The target is a hotdog fold thioesterase from a Geodermatophilaceae bacterium, or possibly one domain of it. The site lies mostly across beta strands, where hydrophobic side chains sit among charged ones, and extends into an adjoining loop.

Target sequence: MIDERLFDHLASDPYAASLGVRLEEIRPGFARATLELEARHTNAQGALHGGVVIALADIVHAAASNSHGTVAVALEVHAELLGTAAVGARLVCEGSELVRTRRTGVYRIEVYAGETHVATCIGRVIRRDAPVLDPT

The binder is a nanobody that starts as: QVKLQESGGGLVQPGESLTLSCAVSVRDAIIYITGWYRQAPGKQREMVASISIRGTAKYLDSVKGRFTVSRDNTKNTVKLQMNSLKPEDTAIYYCNAWILLDNRLNSYWGQGTQVTVSS

Folding the sequences together gives this model.
Amino acid sequence: MIDERLFDHLASDPYAASLGVRLEEIRPGFARATLELEARHTNAQGALHGGVVIALADIVHAAASNSHGTVAVALEVHAELLGTAAVGARLVCEGSELVRTRRTGVYRIEVYAGETHVATCIGRVIRRDAPVLDPT
Amino acid sequence: QVKLQESGGGLVQPGESLTLSCAVSVRDAIIYITGWYRQAPGKQREMVASISIRGTAKYLDSVKGRFTVSRDNTKNTVKLQMNSLKPEDTAIYYCNAWILLDNRLNSYWGQGTQVTVSS
């Protein structure tokens, strides 16, 4: 369990809110989020927008990497888009820590809709010697 | 330069076993995740099994208990032991790896090896 103040800060992502992404769980080196797919998440062909999948992965990457309370800044996120899902489906995205050093972190990120593997991703961060929350 | 080379595919009868092997040819690199994906005609590519740099394995539900992934970090080789093969396991099997090389993180794919389980 991470500190409640840190959870509230990380879960209050304005971009995540704009997409309808909900951070369900944040633990040290781990995050899980969900997204209920709506028509606004589709591309011009009516299919799940690849940009939505990548954004969901990035939001989870940020939460997982900053979950230790020390600032982590995304350096790169790579995604392999494997499958799709229809409006009404629920995407579940989980990010888990593969490596953490003083200066770096690497995160495995997976996106599913039920049994359908929507994306497999990896993210890398640069870590700072600075707290996520202001000391008070 | 990164190269992934699969081997071990073939034609088998239901209930038989195959071992797939993937040699990852790279120097001065970190291999974070290695795995096996498969794609049958008319179906999307799906992850069958993966193993992380920490040794954590993940499996597709339909292959749990039948397939085992293993990794030899000294040889940069990943293997997929496939037991109790069924006709629905028929697919092209692809090796995949997430590799940090020259401070760049990328996904790499092998060319695939056919596994056919007669019906």

Residues are numbered sequentially along each chain, not by an antibody scheme. All structures here are computed, so every effect on binding is a prediction and not a measurement.

The first trial changes framework Lys58 to Tyr, which is predicted to impair binding severely. Lys58 rests against the target's Arg108 despite their like charges. Removing that repulsion looks sensible, yet the variant has no reliable pose, and the contacts do not explain why.

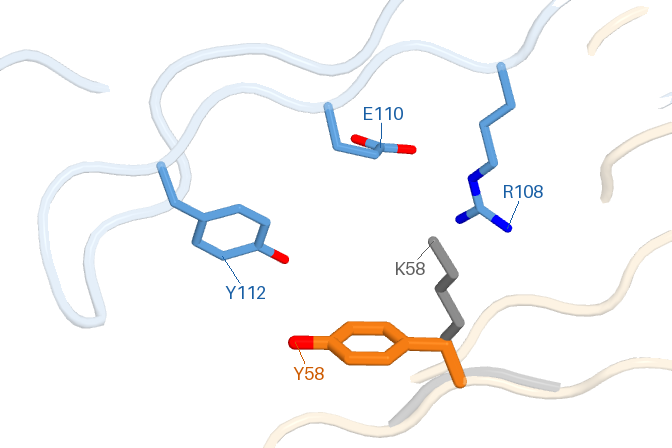
Lys58 to Tyr overlaid on the parent pose, with the old side chain gray, the new one orange, and target Arg108, Glu110 and Tyr112 blue. Here and below, any dashes link polar atoms that lie close in one sampled model; only those that persist from model to model count as bonds in the text.

With Ile53 to Trp in CDR2, plus Trp98 to Gln and Arg104 to Asn in CDR3, the modelled hold loosens greatly. Ile53 and Arg104 only graze the target, whereas Trp98 covers its His78, Glu80, Cys121 and Ile122. Losing that broad ring may be why no clear pose emerges, but the mutations cannot be separated.

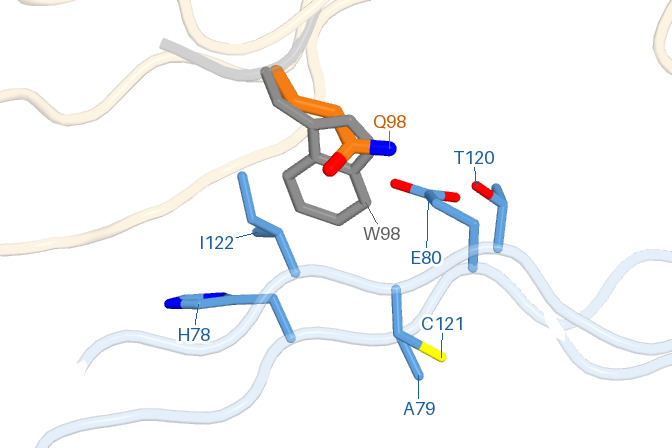
Trp98 to Gln overlaid on the parent pose, near target His78, Glu80 and Ile122.

The CDR3 Ser107 to His variant should bind more tightly than the parent sequence. Like serine, histidine touches and hydrogen bonds to the target's Glu80, and its ring may fit there more snugly. Elsewhere, binder Tyr37 reaches target His117, while binder Asn103 loses its backbone bond to target Arg124. His107 is carried forward.

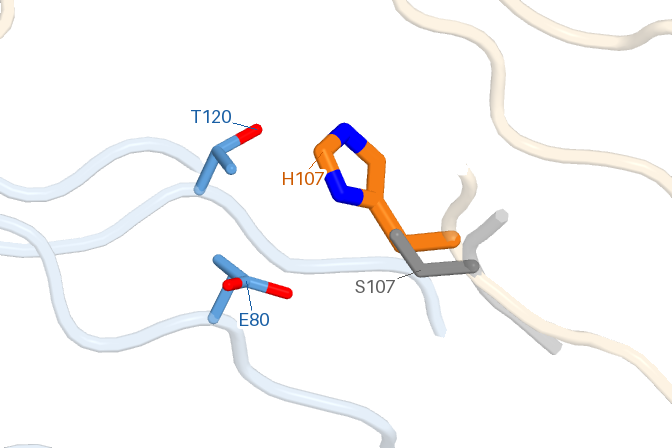
Ser107 to His beside target Glu80 and Thr120.

Changing Trp98 to Lys in CDR3 strongly destabilizes the modelled complex. Tryptophan lies over target His78, Ala79, Thr120, Cys121 and Ile122, and hydrogen bonds to Thr120. The variant cannot be placed reliably, probably because a thin, charged chain cannot replace that flat surface.

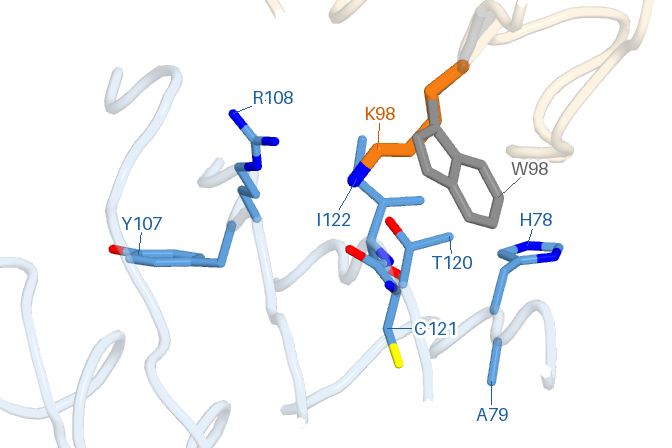
Trp98 to Lys overlaid on the parent pose, near target His78, Thr120 and Ile122.

Ser50 to Asn, in CDR2, is expected to impair binding sharply. Serine hydrogen bonds to the target's Arg108. Asparagine is also polar, but gives no dependable pose, which suggests little room for a longer side chain.

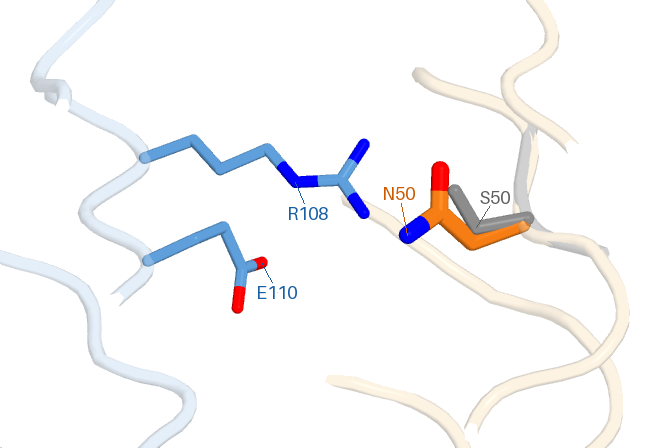
Ser50 to Asn overlaid on the parent pose, near target Arg108 and Glu110.

With Trp98 to Ile, Leu105 to Glu and His107 to Tyr, all in CDR3, the predicted hold becomes far looser. Together they remove the tryptophan ring, put a charge where leucine meets target Ile122 and Arg124, and replace a hydrogen bond partner of target Glu80. The pose is uncertain, and no single mutation can be blamed.

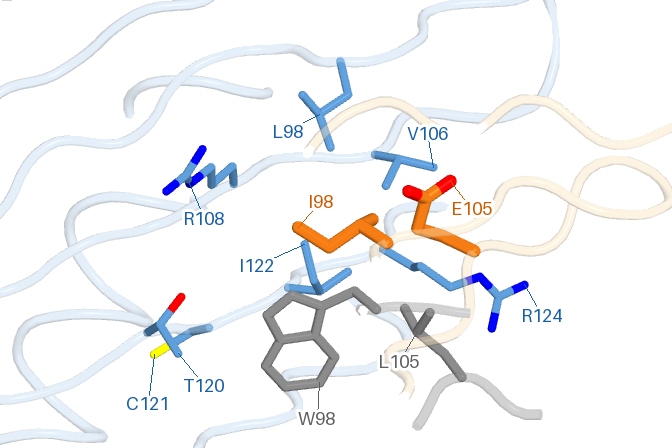
Trp98 to Ile and Leu105 to Glu, with target Val106, Thr120, Ile122 and Arg124.

The CDR2 Ile53 to Thr variant should bind much less tightly than the parent sequence. Isoleucine only brushes the target's Leu98 and Val99, yet threonine leaves no convincing pose. Added polarity may suit this greasy patch poorly, though such light contact hardly explains so large an effect.

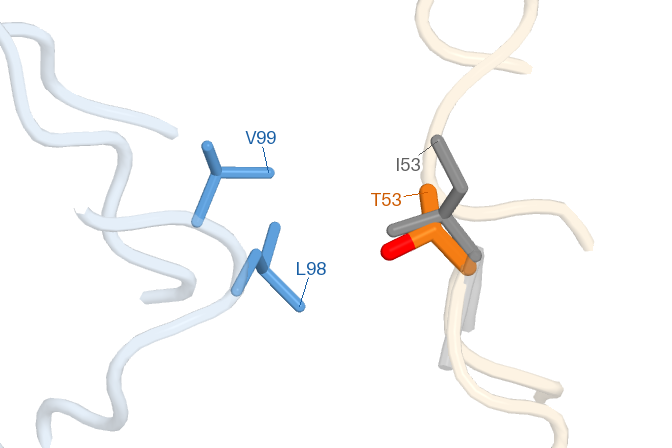
Ile53 to Thr overlaid on the parent pose, near target Leu98 and Val99.

Mutating Ile33 to Tyr in CDR1 greatly destabilizes the computed complex. Isoleucine sits against target Leu98 and Arg108. Tyrosine keeps Arg108 and adds hydrogen bonds to target Glu110 and Thr120, but gives up Leu98, and binder Asn103 loses its bond to target Arg124. The new polar contacts apparently do not repay those losses.

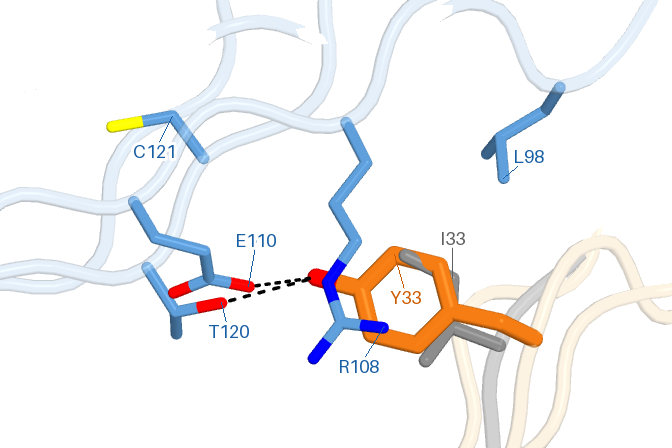
Ile33 to Tyr among target Leu98, Arg108, Glu110 and Thr120.

Leu105 to Tyr, in CDR3, is predicted to weaken binding a great deal. Leucine's backbone hydrogen bonds to target His78 while its side chain leans on target Ile122 and Arg124. The variant finds no settled pose, perhaps because the ring is too bulky for this arrangement.

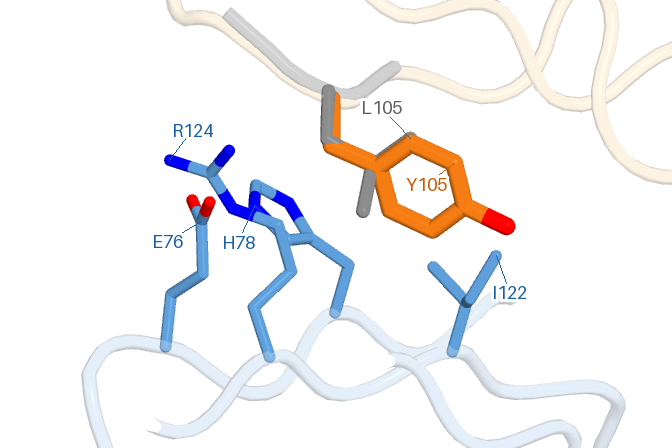
Leu105 to Tyr overlaid on the parent pose, near target His78, Ile122 and Arg124.

With Arg54 to Lys in CDR2, plus Asn103 to Asp and His107 to Ala in CDR3, the modelled hold tightens. Asp103 replaces a hydrogen bond to target Arg124 with a salt bridge and a backbone bond. Ala107 still touches target Glu80 but no longer hydrogen bonds to it, Lys54 makes less contact with target Leu98, and binder Tyr37 gains a bond to target Thr120. The charge pair is a plausible cause, though it is not isolated. All three mutations enter the parent sequence.

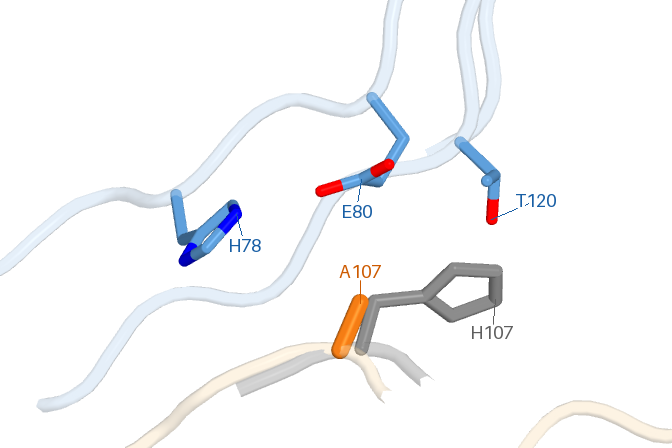
His107 to Ala beside target His78, Glu80 and Thr120.

The CDR3 Leu101 to Lys variant should bind about as well as the parent sequence. Neither side chain makes lasting contact with the target, which probably explains the tolerance. Leu101 stays.

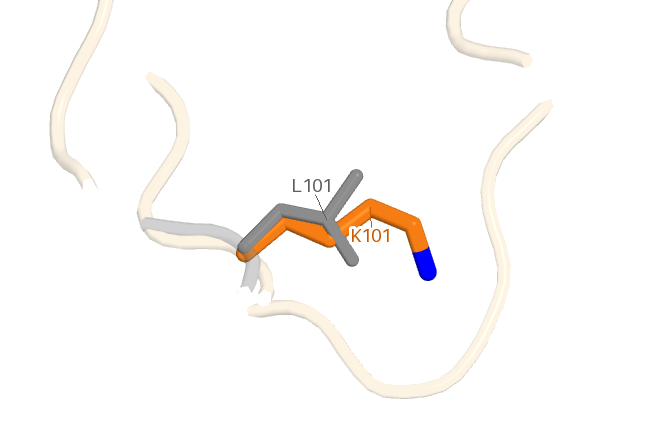
Leu101 to Lys, with no target residue close enough to draw.

Changing Ile33 to Phe in CDR1 markedly destabilizes the predicted complex. Like tyrosine, phenylalanine keeps target Arg108 but loses target Leu98, suggesting that an aromatic ring fits worse here than a compact, branched chain. Binder Tyr37 also loses its bond to target Thr120, and binder Leu105 its contact with target Arg124.

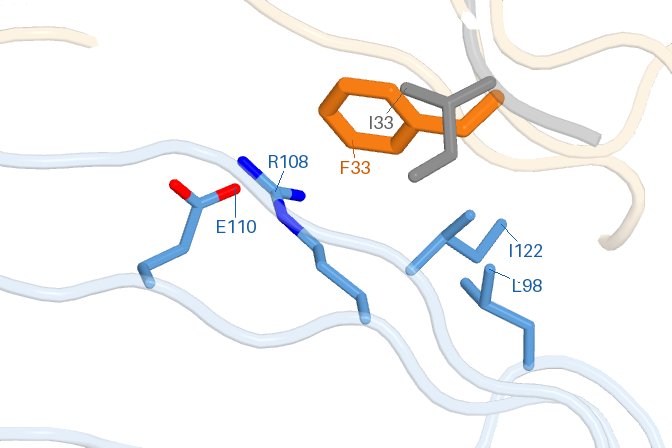
Ile33 to Phe among target Leu98, Arg108, Glu110 and Ile122.

Framework Lys58 to Tyr, now made on the updated parent sequence, is again predicted to impair binding severely. Lysine remains near the positive Arg108 of the target, and tyrosine again yields no trustworthy pose, for reasons the contacts leave open.

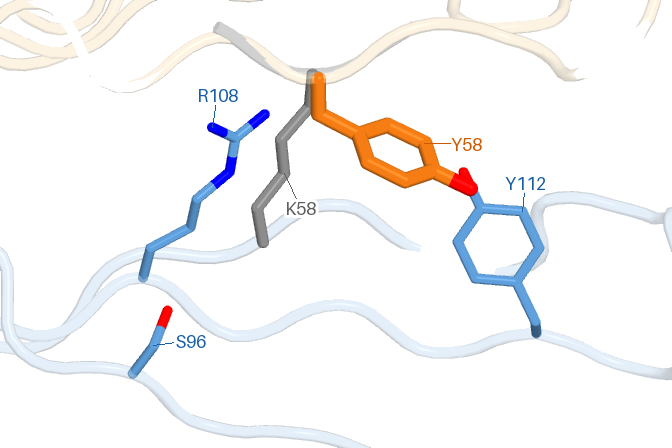
Lys58 to Tyr overlaid on the parent pose, near target Ser96, Arg108 and Tyr112.

With Leu105 to Ile in CDR3, the computed hold tightens. Isoleucine keeps the backbone hydrogen bonds to target Glu76 and His78 and the contacts with target Ile122 and Arg124, and now also nestles against Glu76. Branching nearer the backbone may suit this strand surface, although binder Tyr37 loses its bond to target Thr120. Ile105 is carried forward.

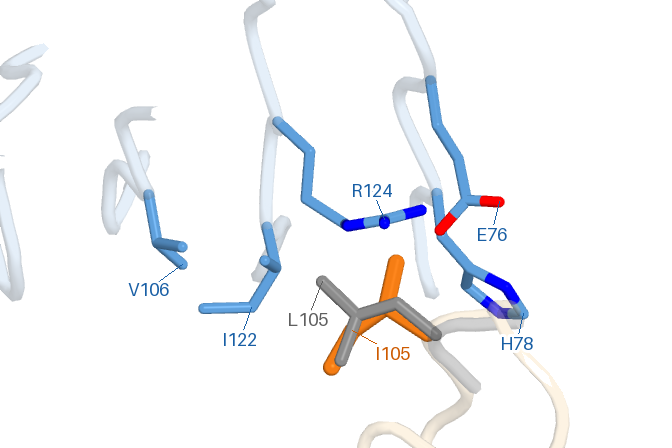
Leu105 to Ile beside target Glu76, His78, Ile122 and Arg124.

The Ile105 to Lys variant, at the same CDR3 position, should bind far less tightly than the parent sequence. Lysine could in principle pair with target Glu76, but no reliable pose appears. Its charge is probably unwelcome beside the target's hydrophobic Ile122 and positive Arg124.

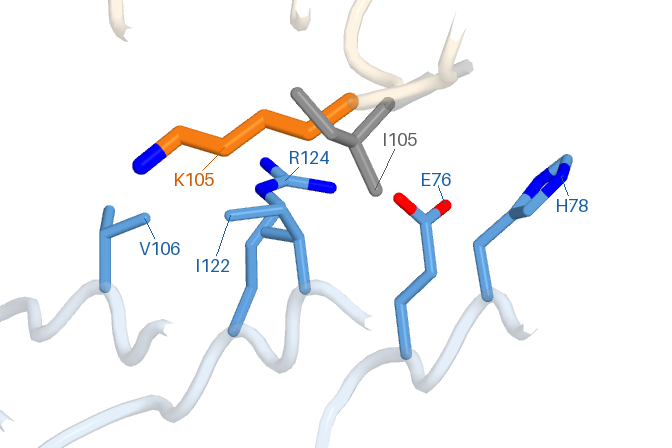
Ile105 to Lys overlaid on the parent pose, near target Glu76, Ile122 and Arg124.

Mutating Tyr32 to Leu in CDR1 strongly destabilizes the modelled complex. Leucine keeps tyrosine's contacts with target Val99 and Val106 and adds target Leu98 and Ile122, but the nanobody shifts. Binder Ile30, Tyr37 and Ile53 gain contacts with target Val99, Glu80 and Leu98, respectively. Meanwhile, Tyr37 leaves target Leu82 and His117, and binder Gln44 leaves target Gly83. These framework losses seem to outweigh the gains.

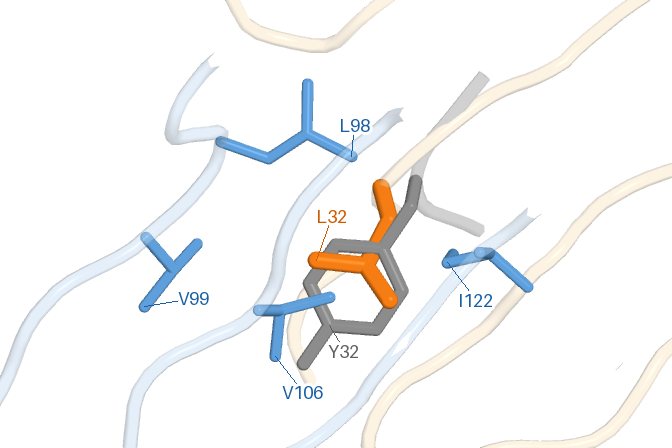
Tyr32 to Leu among target Leu98, Val99, Val106 and Ile122.

The best design carries Arg54 to Lys, Asn103 to Asp, Leu105 to Ile and Ser107 to Ala, and is predicted to bind far better than the starting nanobody.

Final sequence: QVKLQESGGGLVQPGESLTLSCAVSVRDAIIYITGWYRQAPGKQREMVASISIKGTAKYLDSVKGRFTVSRDNTKNTVKLQMNSLKPEDTAIYYCNAWILLDDRINAYWGQGTQVTVSS

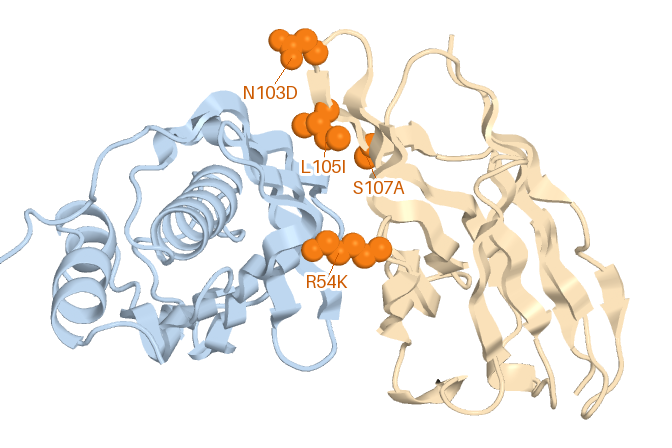
The final complex, with the target pale blue, the binder pale orange, and side chains that differ from the start as orange spheres.

The predictions favor a CDR3 that lies closely against the target's strands. That means tryptophan at binder position 98 over target His78 and Ile122, and a branched aliphatic residue at 105, where isoleucine does best. Aspartate at 103 facing target Arg124, alanine at 107 and lysine at 54 are supported only as a group, while histidine at 107 improves on serine by itself.

Around the target's Leu98, Val99 and Arg108, the models prefer that the binder keep Tyr32, Ile33, Ser50, Ile53 and Lys58. They also favor a pose that holds framework Tyr37 and Gln44 against the target loop at Leu82 and Gly83. They argue against replacing Trp98, against aromatic rings at binder position 33, and against tyrosine or lysine at 105. Extra contacts are a poor guide when they come at the cost of existing hydrophobic packing.